The target is a bacterial phytanoyl-CoA dioxygenase.

Target sequence: MFLAQYTVKCGDVGLKFSWHQDSGYIGFPHPPTINLWCALDDMTEENGTLHLLPYSRAGTRELVPHRLDPETNDLTGYFGDDPGDPLVVSAGTVLAFSSTVFHRSGPNRTPAMRRAITIEYTKHPLINPESGEQLLWAIPFLADGKTDNCPFITAGPSASEC

Starting minibinder: MFDFLLDFLEYLFKKKGVSEVEFIFVDGVEFDPAENLDKFANFLKKAFKSVIGEDDDDEDIDIKVEIEETDDYVTIKISLSDDDDDD

Folding the sequences together gives this model.
């Protein structure tokens, strides 16, 4: 495990993410990683769930160049018209996908927040070839200041320290 | 990875009352159903028993495992169910 995040989209507001591969954000060449996206709430199109574009529909299994989208200020690597597959699932669903699988999400248009936990695993440390530094993203996140409401927030210490 | 999944399952069972979990693997994740399914299913059976019962010799708990495969996805659904809810 090298990254653990607690991701929340607040009600009636929420970031949207354009079609990207997680490898497009890492910023240097690396072997593909695996993302576990764990639904803590029911996920719907209305509350900003993921949309997936599997390799057969993306037309590639490889990392492609990503471009900054000036409207959303996020990275985009797929510019086709395929809407992808919405992840409409119940709380307790775990989605596993490679860092080169395209995905996106829209805003949360409901009044309730929706929460997910994202855990990324790699077989080997991710080393930036220019700096020689290992990428470490263990970021505990406090929603409403109650860490004991979600034991998984503390389960994401840096993989290098655990 | 399995330690995290156990904590996640325990949270869901205790805090949210969830009796069903679903795992969706998108094509590209290395997962061989024949090689890993028994290990994964046994792990999940032990996790369910550890959360629900104080004894593991109680054989009344039915764990139902359903697997669906397409070219793009492998979905594994695990639920606690009665005998007559088997569609």
């Amino acid at each position: 495990m090298f990254l653990a995040q607690y991701t929340v989209k607040c009600g009636d507001v929420g970031l949207k993410f354009s079609w990207h591969q997680d490898s497009g954000y890492i910023g240097f060449p690396h072997p593909p990683t695996i993302n576990l996206w764990c639904a803590l709430d029911d996920m719907t199109e209305e509350n900003g769930t993921l949309h997936l574009l599997p390799y057969s529909r993306a037309g590639t299994r490889e990392l492609v160049p990503h471009r900054l989208d000036p409207e959303t200020n996020d990275l985009t690597g797929y510019f086709g018209d395929d809407p992808g597959d919405p992840l409409v699932v119940s709380a307790g669903t775990v989605l596993a996908f490679s860092s080169t699988v395209f995905h996106r999400s829209g805003p949360n248009r409901t009044p309730a927040m929706r929460r997910a936990i994202t855990i990324e695993y790699t077989k080997h440390p991710l080393i930036n070839p220019e700096s020689g530094e290992q990428l470490l993203w263990a970021i505990p996140f406090l929603a409403d200041g109650k860490t004991d409401n979600c034991p998984f927030i503390t389960a994401g210490p840096s993989a290098s320290e655990c | 990875m399995f330690d995290f999944l156990l904590d996640f399952l325990e949270y869901l069972f205790k805090k949210k009352g969830v009796s069903e979990v679903e795992f969706i693997f998108v094509d590209g994740v290395e997962f061989d159903p024949a090689e890993n399914l028994d290990k994964f299913a046994n792990f999940l059976k032990k996790a369910f028993k550890s959360v629900i019962g104080e004894d593991d010799d109680d054989e009344d708990i039915d764990i139902k495992v359903e697997i669906e495969e397409t070219d793009d996805y492998v979905t594994i659904k695990i639920s606690l169910s009665d005998d007559d809810d088997d569609d």

All structures and rankings here are computed predictions, with no measured affinities behind them.

## Design 1

Asp3Glu + Glu22Gln + Asp27Lys ranked level with the starting parent, which was kept. On the binder's first strand, Gln22 added hydrogen bonds to target Thr93 and the Gly92 backbone. In the following loop, Lys27 gave up the aspartate's salt bridge to target Arg61. Gain and loss may have cancelled.

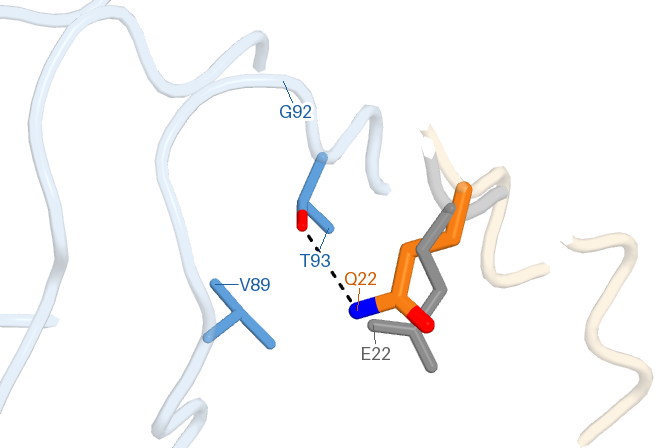
Glu22Gln near target Val89, Gly92 and Thr93, with the old side chain gray, the new one orange and target residues blue. Each close-up shows one of several predicted models, with close polar atoms joined by dashes; the text counts only contacts that most of the models share.

## Design 2

Glu22Arg + Ile24Glu ranked worse. Both parent residues had paired their backbones with a target strand, at Val94 and Ala96, and Ile24 had covered target Thr93 and Leu95. The pairing disappeared as the binder shifted, leaving Arg22 against target Leu87. A carboxylate was probably a poor substitute for isoleucine on this largely nonpolar surface.

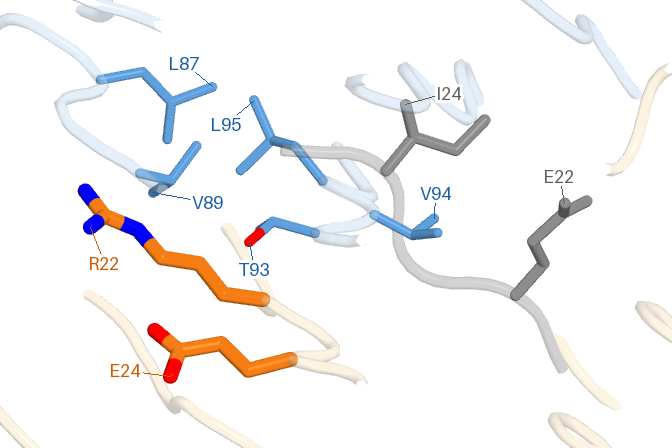
Ile24Glu + Glu22Arg near target Leu87, Thr93 and Leu95, with the old binder overlaid on the new pose.

## Design 3

With Phe4Leu + Glu22Leu + Phe23Leu + Val29Phe, the ranking worsened. Phe4, in the binder's first helix, had rested on target Cys38, Ile117, Ile119 and Phe152, whereas leucine only grazed Ile119. The other mutated positions kept their partners despite a shift in pose, making the lost aromatic packing the likeliest cause.

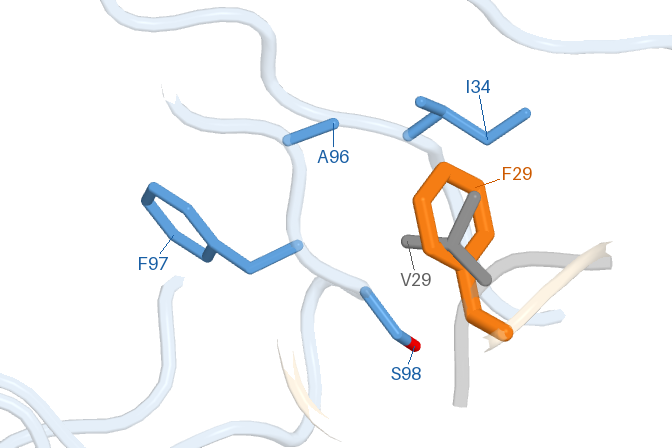
Val29Phe beside target Ile34, Ala96, Phe97 and Ser98.

## Design 4

Asp3Glu + Leu5Ile + Leu12Met ranked better and became the parent. In the first helix, Leu12 had touched only target Gly92, while the longer, flexible methionine also reached Leu40 and Ala91. Glu3 made no lasting contact and Ile5 lost the leucine's packing on target Val94, so Met12 was the most plausible contributor.

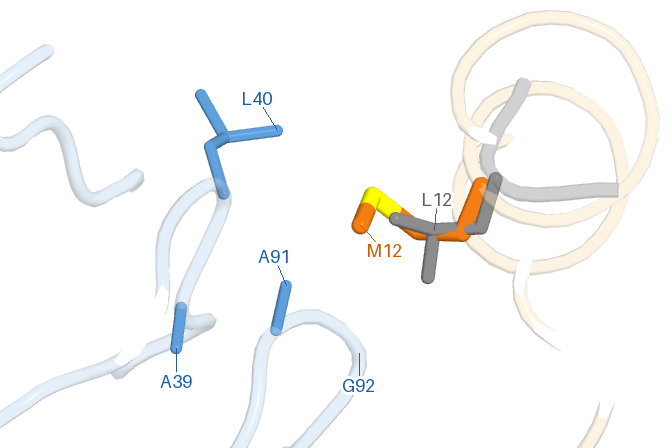
Leu12Met beside target Leu40, Ala91 and Gly92.

## Design 5

Phe4Tyr + Tyr11Val + Met12Leu + Gly28Ile ranked worse than the new parent. Tyr4 left target Cys38, Ile117 and Ile119 for the target's Phe2, perhaps because its hydroxyl suited that nonpolar patch poorly. Val11 no longer reached target Leu40, and Leu12 lost Ala91. New loop packing by Ile28 on target Ile34, Ala96 and Phe97 apparently could not compensate.

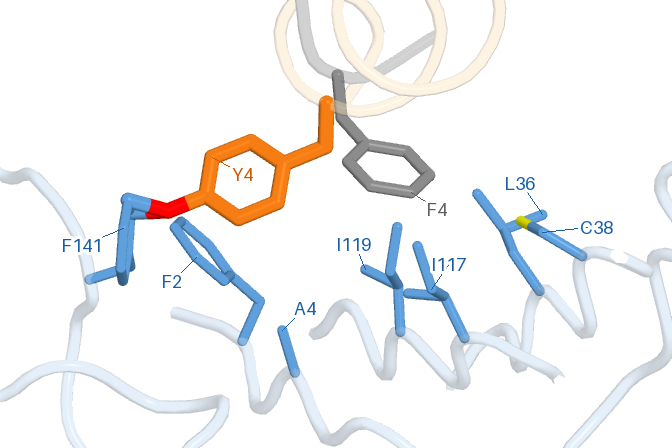
Phe4Tyr with target Phe2, Cys38, Ile117 and Ile119.

## Design 6

Phe13His + Ser19Thr + Ile61Val left the ranking essentially unchanged, and the parent stayed. None of these positions held a stable contact with the target before or after mutation, which probably explained their tolerance.

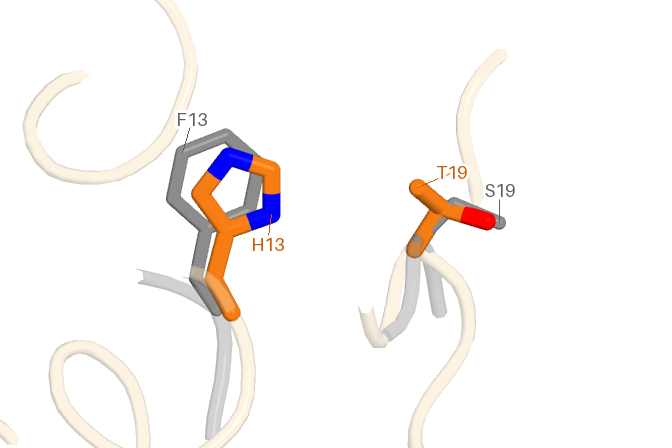
Phe13His + Ser19Thr, with no target residue near enough to be drawn.

## Design 7

Val21Lys + Glu30Asp + Tyr73Asp ranked far worse. No reliable complex was predicted, so only the old contacts offered clues. Val21 had lain against target Gly92, and Glu30 against Ile34. Tyr73, on the binder's third strand, had packed on target Pro54 and hydrogen-bonded to Asp85, which an aspartate might repel.

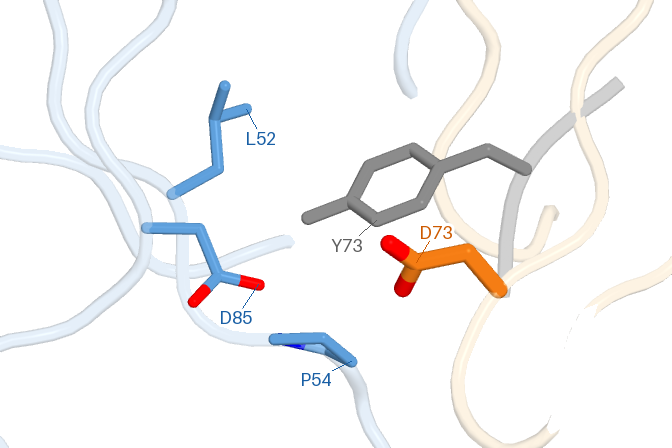
Tyr73Asp with target Leu52, Pro54 and Asp85.

## Design 8

Met12Gln + Phe23Pro also ranked far worse, and the binder could not be placed with confidence. Glutamine put a polar amide where methionine had covered target Leu40, Ala91 and Gly92. Proline removed the ring that had rested on target Val94 and, lacking a backbone NH, may have disrupted the binder's first strand.

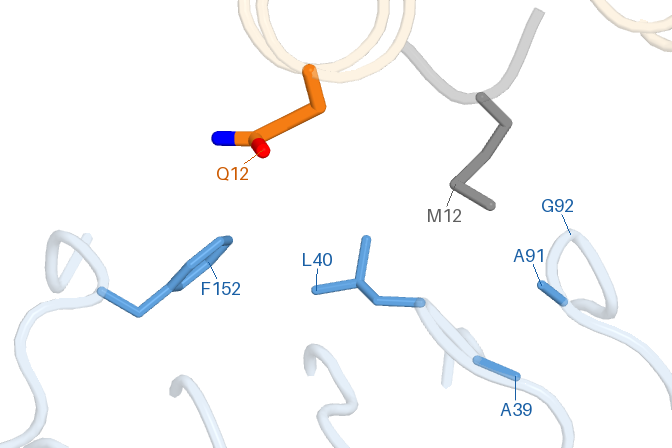
Met12Gln near target Leu40, Ala91 and Gly92, with the variant overlaid on the parent's pose.

## Design 9

The ranking held steady with Leu9Met + Glu20Ser + Glu30Gly, which was not adopted. Position 9 stayed clear of the target, while Ser20 and Gly30 lost the glutamates' contacts with target Ala91 and Ile34, apparently at little cost. Binder Asp27 traded its salt bridge with target Arg61 for contacts with Pro54 and the Tyr55 backbone.

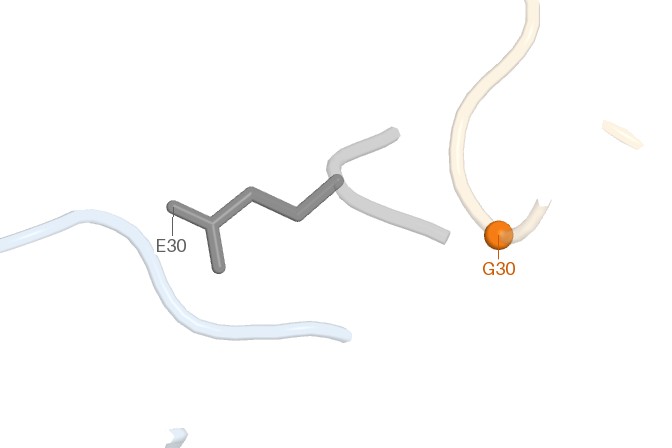
Glu30Gly, with the old binder overlaid on the new pose and no target residue within drawing range.

## Design 10

Glu22Phe + Phe23Trp ranked worse. Position 22 still packed on target Thr93 and paired with the Val94 backbone, and position 23 still rested on Val94. The larger rings found no new partners, and the contacts did not explain the decline.

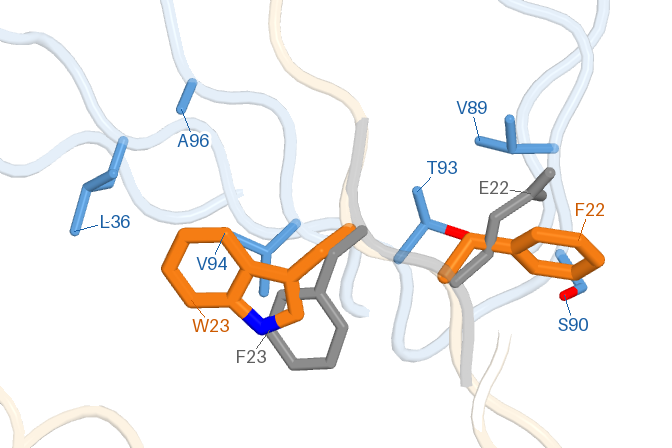
Glu22Phe + Phe23Trp near target Thr93, Val94 and Ala96.

## Design 11

For Phe4Trp + Ile5Lys + Asp27Phe, the ranking was far worse. Trp4 lost target Ile117, though it gained Leu36 and a hydrogen bond to Tyr121. Lys5 brought a charge close to target Leu36, and Phe27 could not keep the salt bridge to Arg61. That bridge had been lost harmlessly before, so the helix mutations seemed the likelier culprits.

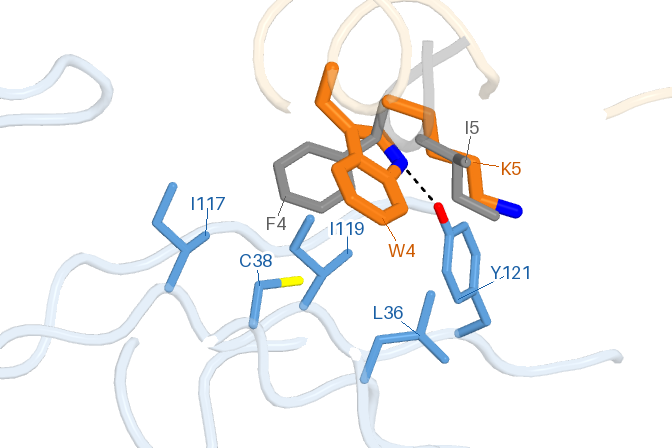
Phe4Trp + Ile5Lys near target Leu36, Ile117, Ile119 and Tyr121.

## Design 12

Glu22Gln + Val29Ile + Glu30Gly + Phe31Leu ranked better and replaced the parent. Gln22 again added hydrogen bonds to target Thr93 and Gly92. In the loop, Ile29 kept the valine's packing on target Ile34, Ala96 and Phe97 and extended it to Ser98, while Gly30 and Leu31 made no steady contact. Gln22 and Gly30 had each appeared in a design that ranked level, suggesting a role for Ile29 or for the combination.

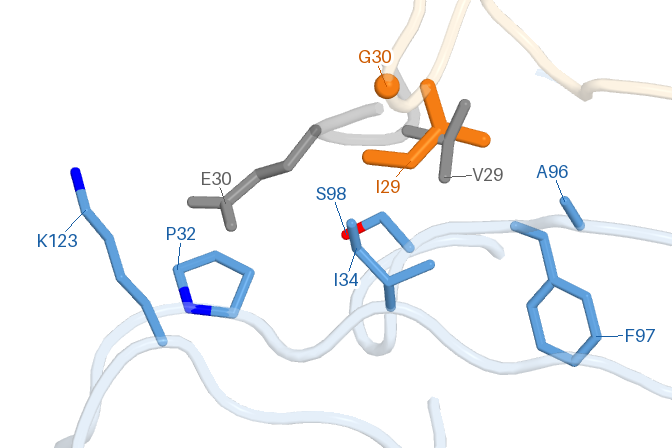
Val29Ile + Glu30Gly near target Ile34, Ala96, Phe97 and Ser98.

## Design 13

Met1Ile + Phe4Leu ranked far worse. At the binder's N-terminus, Ile1 retained target Leu36 and Tyr121 and added Ile119. Leu4, however, lost target Leu36, Cys38 and Ile117, touching only Ile119 and the target's Phe2. As in design 3, leucine appeared unable to fill the space occupied by the phenyl ring.

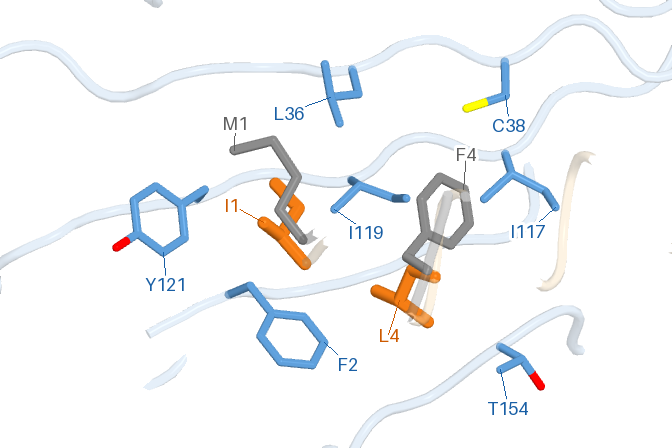
Phe4Leu + Met1Ile among target Leu36, Cys38, Ile117, Ile119 and Tyr121.

## Design 14

Val21Pro + Phe23Ile + Val26Leu + Asp72Ala ranked far worse than the parent. Along the first strand, Pro21 only brushed target Gly92, Ile23 kept Val94, and Leu26 lost Pro54 and Val101. Ala72 could not form the aspartate's hydrogen bond to target Ser56. The binder also shifted, and its unmutated Phe4 left target Cys38, Ile117 and Ile119, suggesting that the helix depended on a well-seated strand.

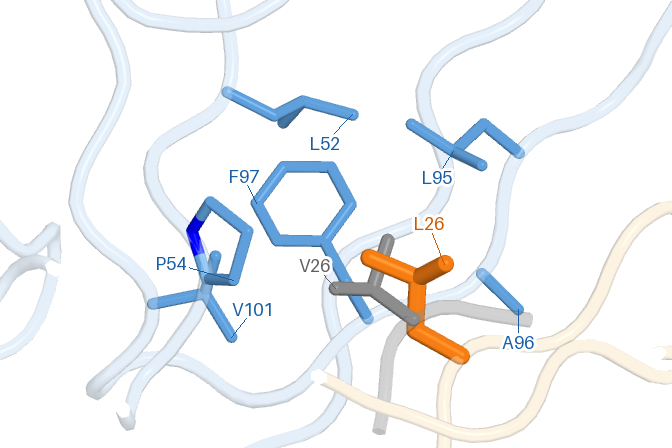
Val26Leu near target Pro54, Leu95, Phe97 and Val101.

## Design 15

Met1Gly + Phe13His ranked better and was carried forward. Gly1 exchanged the methionine's packing on target Leu36 and Tyr121 for a hydrogen bond from its backbone to Tyr121. His13 stayed out of contact and had been part of design 6, which ranked level. Gly1 was therefore the more probable source of the gain, although it was never tried alone.

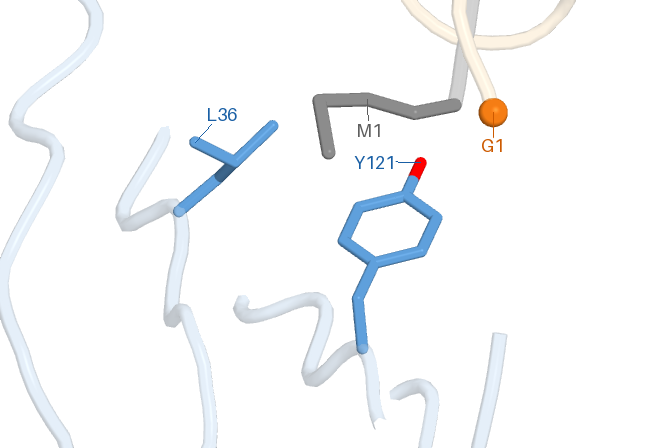
Met1Gly beside target Leu36 and Tyr121.

## The final design and the target's preferences

Design 15 was the best overall, ranking far better than the start, with a confidently predicted interface. It carried Met1Gly + Asp3Glu + Leu5Ile + Leu12Met + Phe13His + Glu22Gln + Val29Ile + Glu30Gly + Phe31Leu.

Final sequence: GFEFILDFLEYMHKKKGVSEVQFIFVDGIGLDPAENLDKFANFLKKAFKSVIGEDDDDEDIDIKVEIEETDDYVTIKISLSDDDDDD

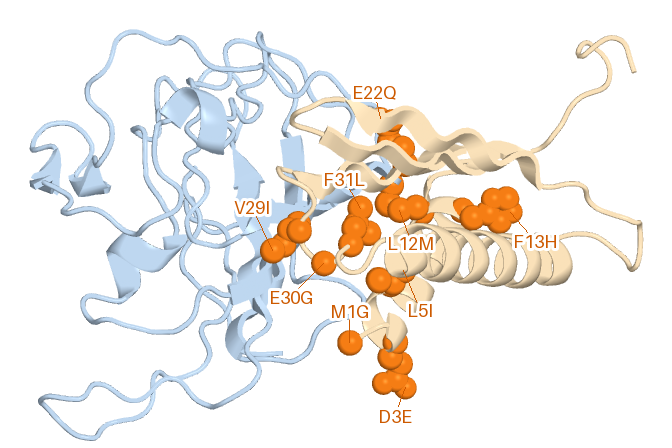
The final complex, with the target pale blue, the binder pale orange and side chains that differ from the start as orange spheres.

The predictions favored a nonpolar helix face beside a strand paired with the target's backbone, although mutations always came in groups and single preferences remained inferences. On the helix, they favored Phe4 against target Leu36, Cys38, Ile117 and Ile119, the aromatic Phe8 and Tyr11 on target Leu40 and Phe152, and flexible Met12 by Ala91. Binder Lys16 kept a salt bridge to target Asp41, and glycine sufficed at position 1.

On the strand, they favored polar, uncharged Gln22 by target Thr93, Phe23 on Val94, and the β-branched Ile24 and Val26 over Leu95, with backbone bonds to Val94 and Ala96. Beyond it, binder Ile29 covered target Ile34 and Phe97, while binder Asp72 and Tyr73 hydrogen-bonded to target Ser56 and Asp85.

The predictions argued against leucine, tyrosine or tryptophan at position 4, replacing Phe23, proline in the first strand, and charges at positions 21, 24 or 73. Peripheral positions such as 3, 9, 13, 19 and 20 tolerated the changes tried.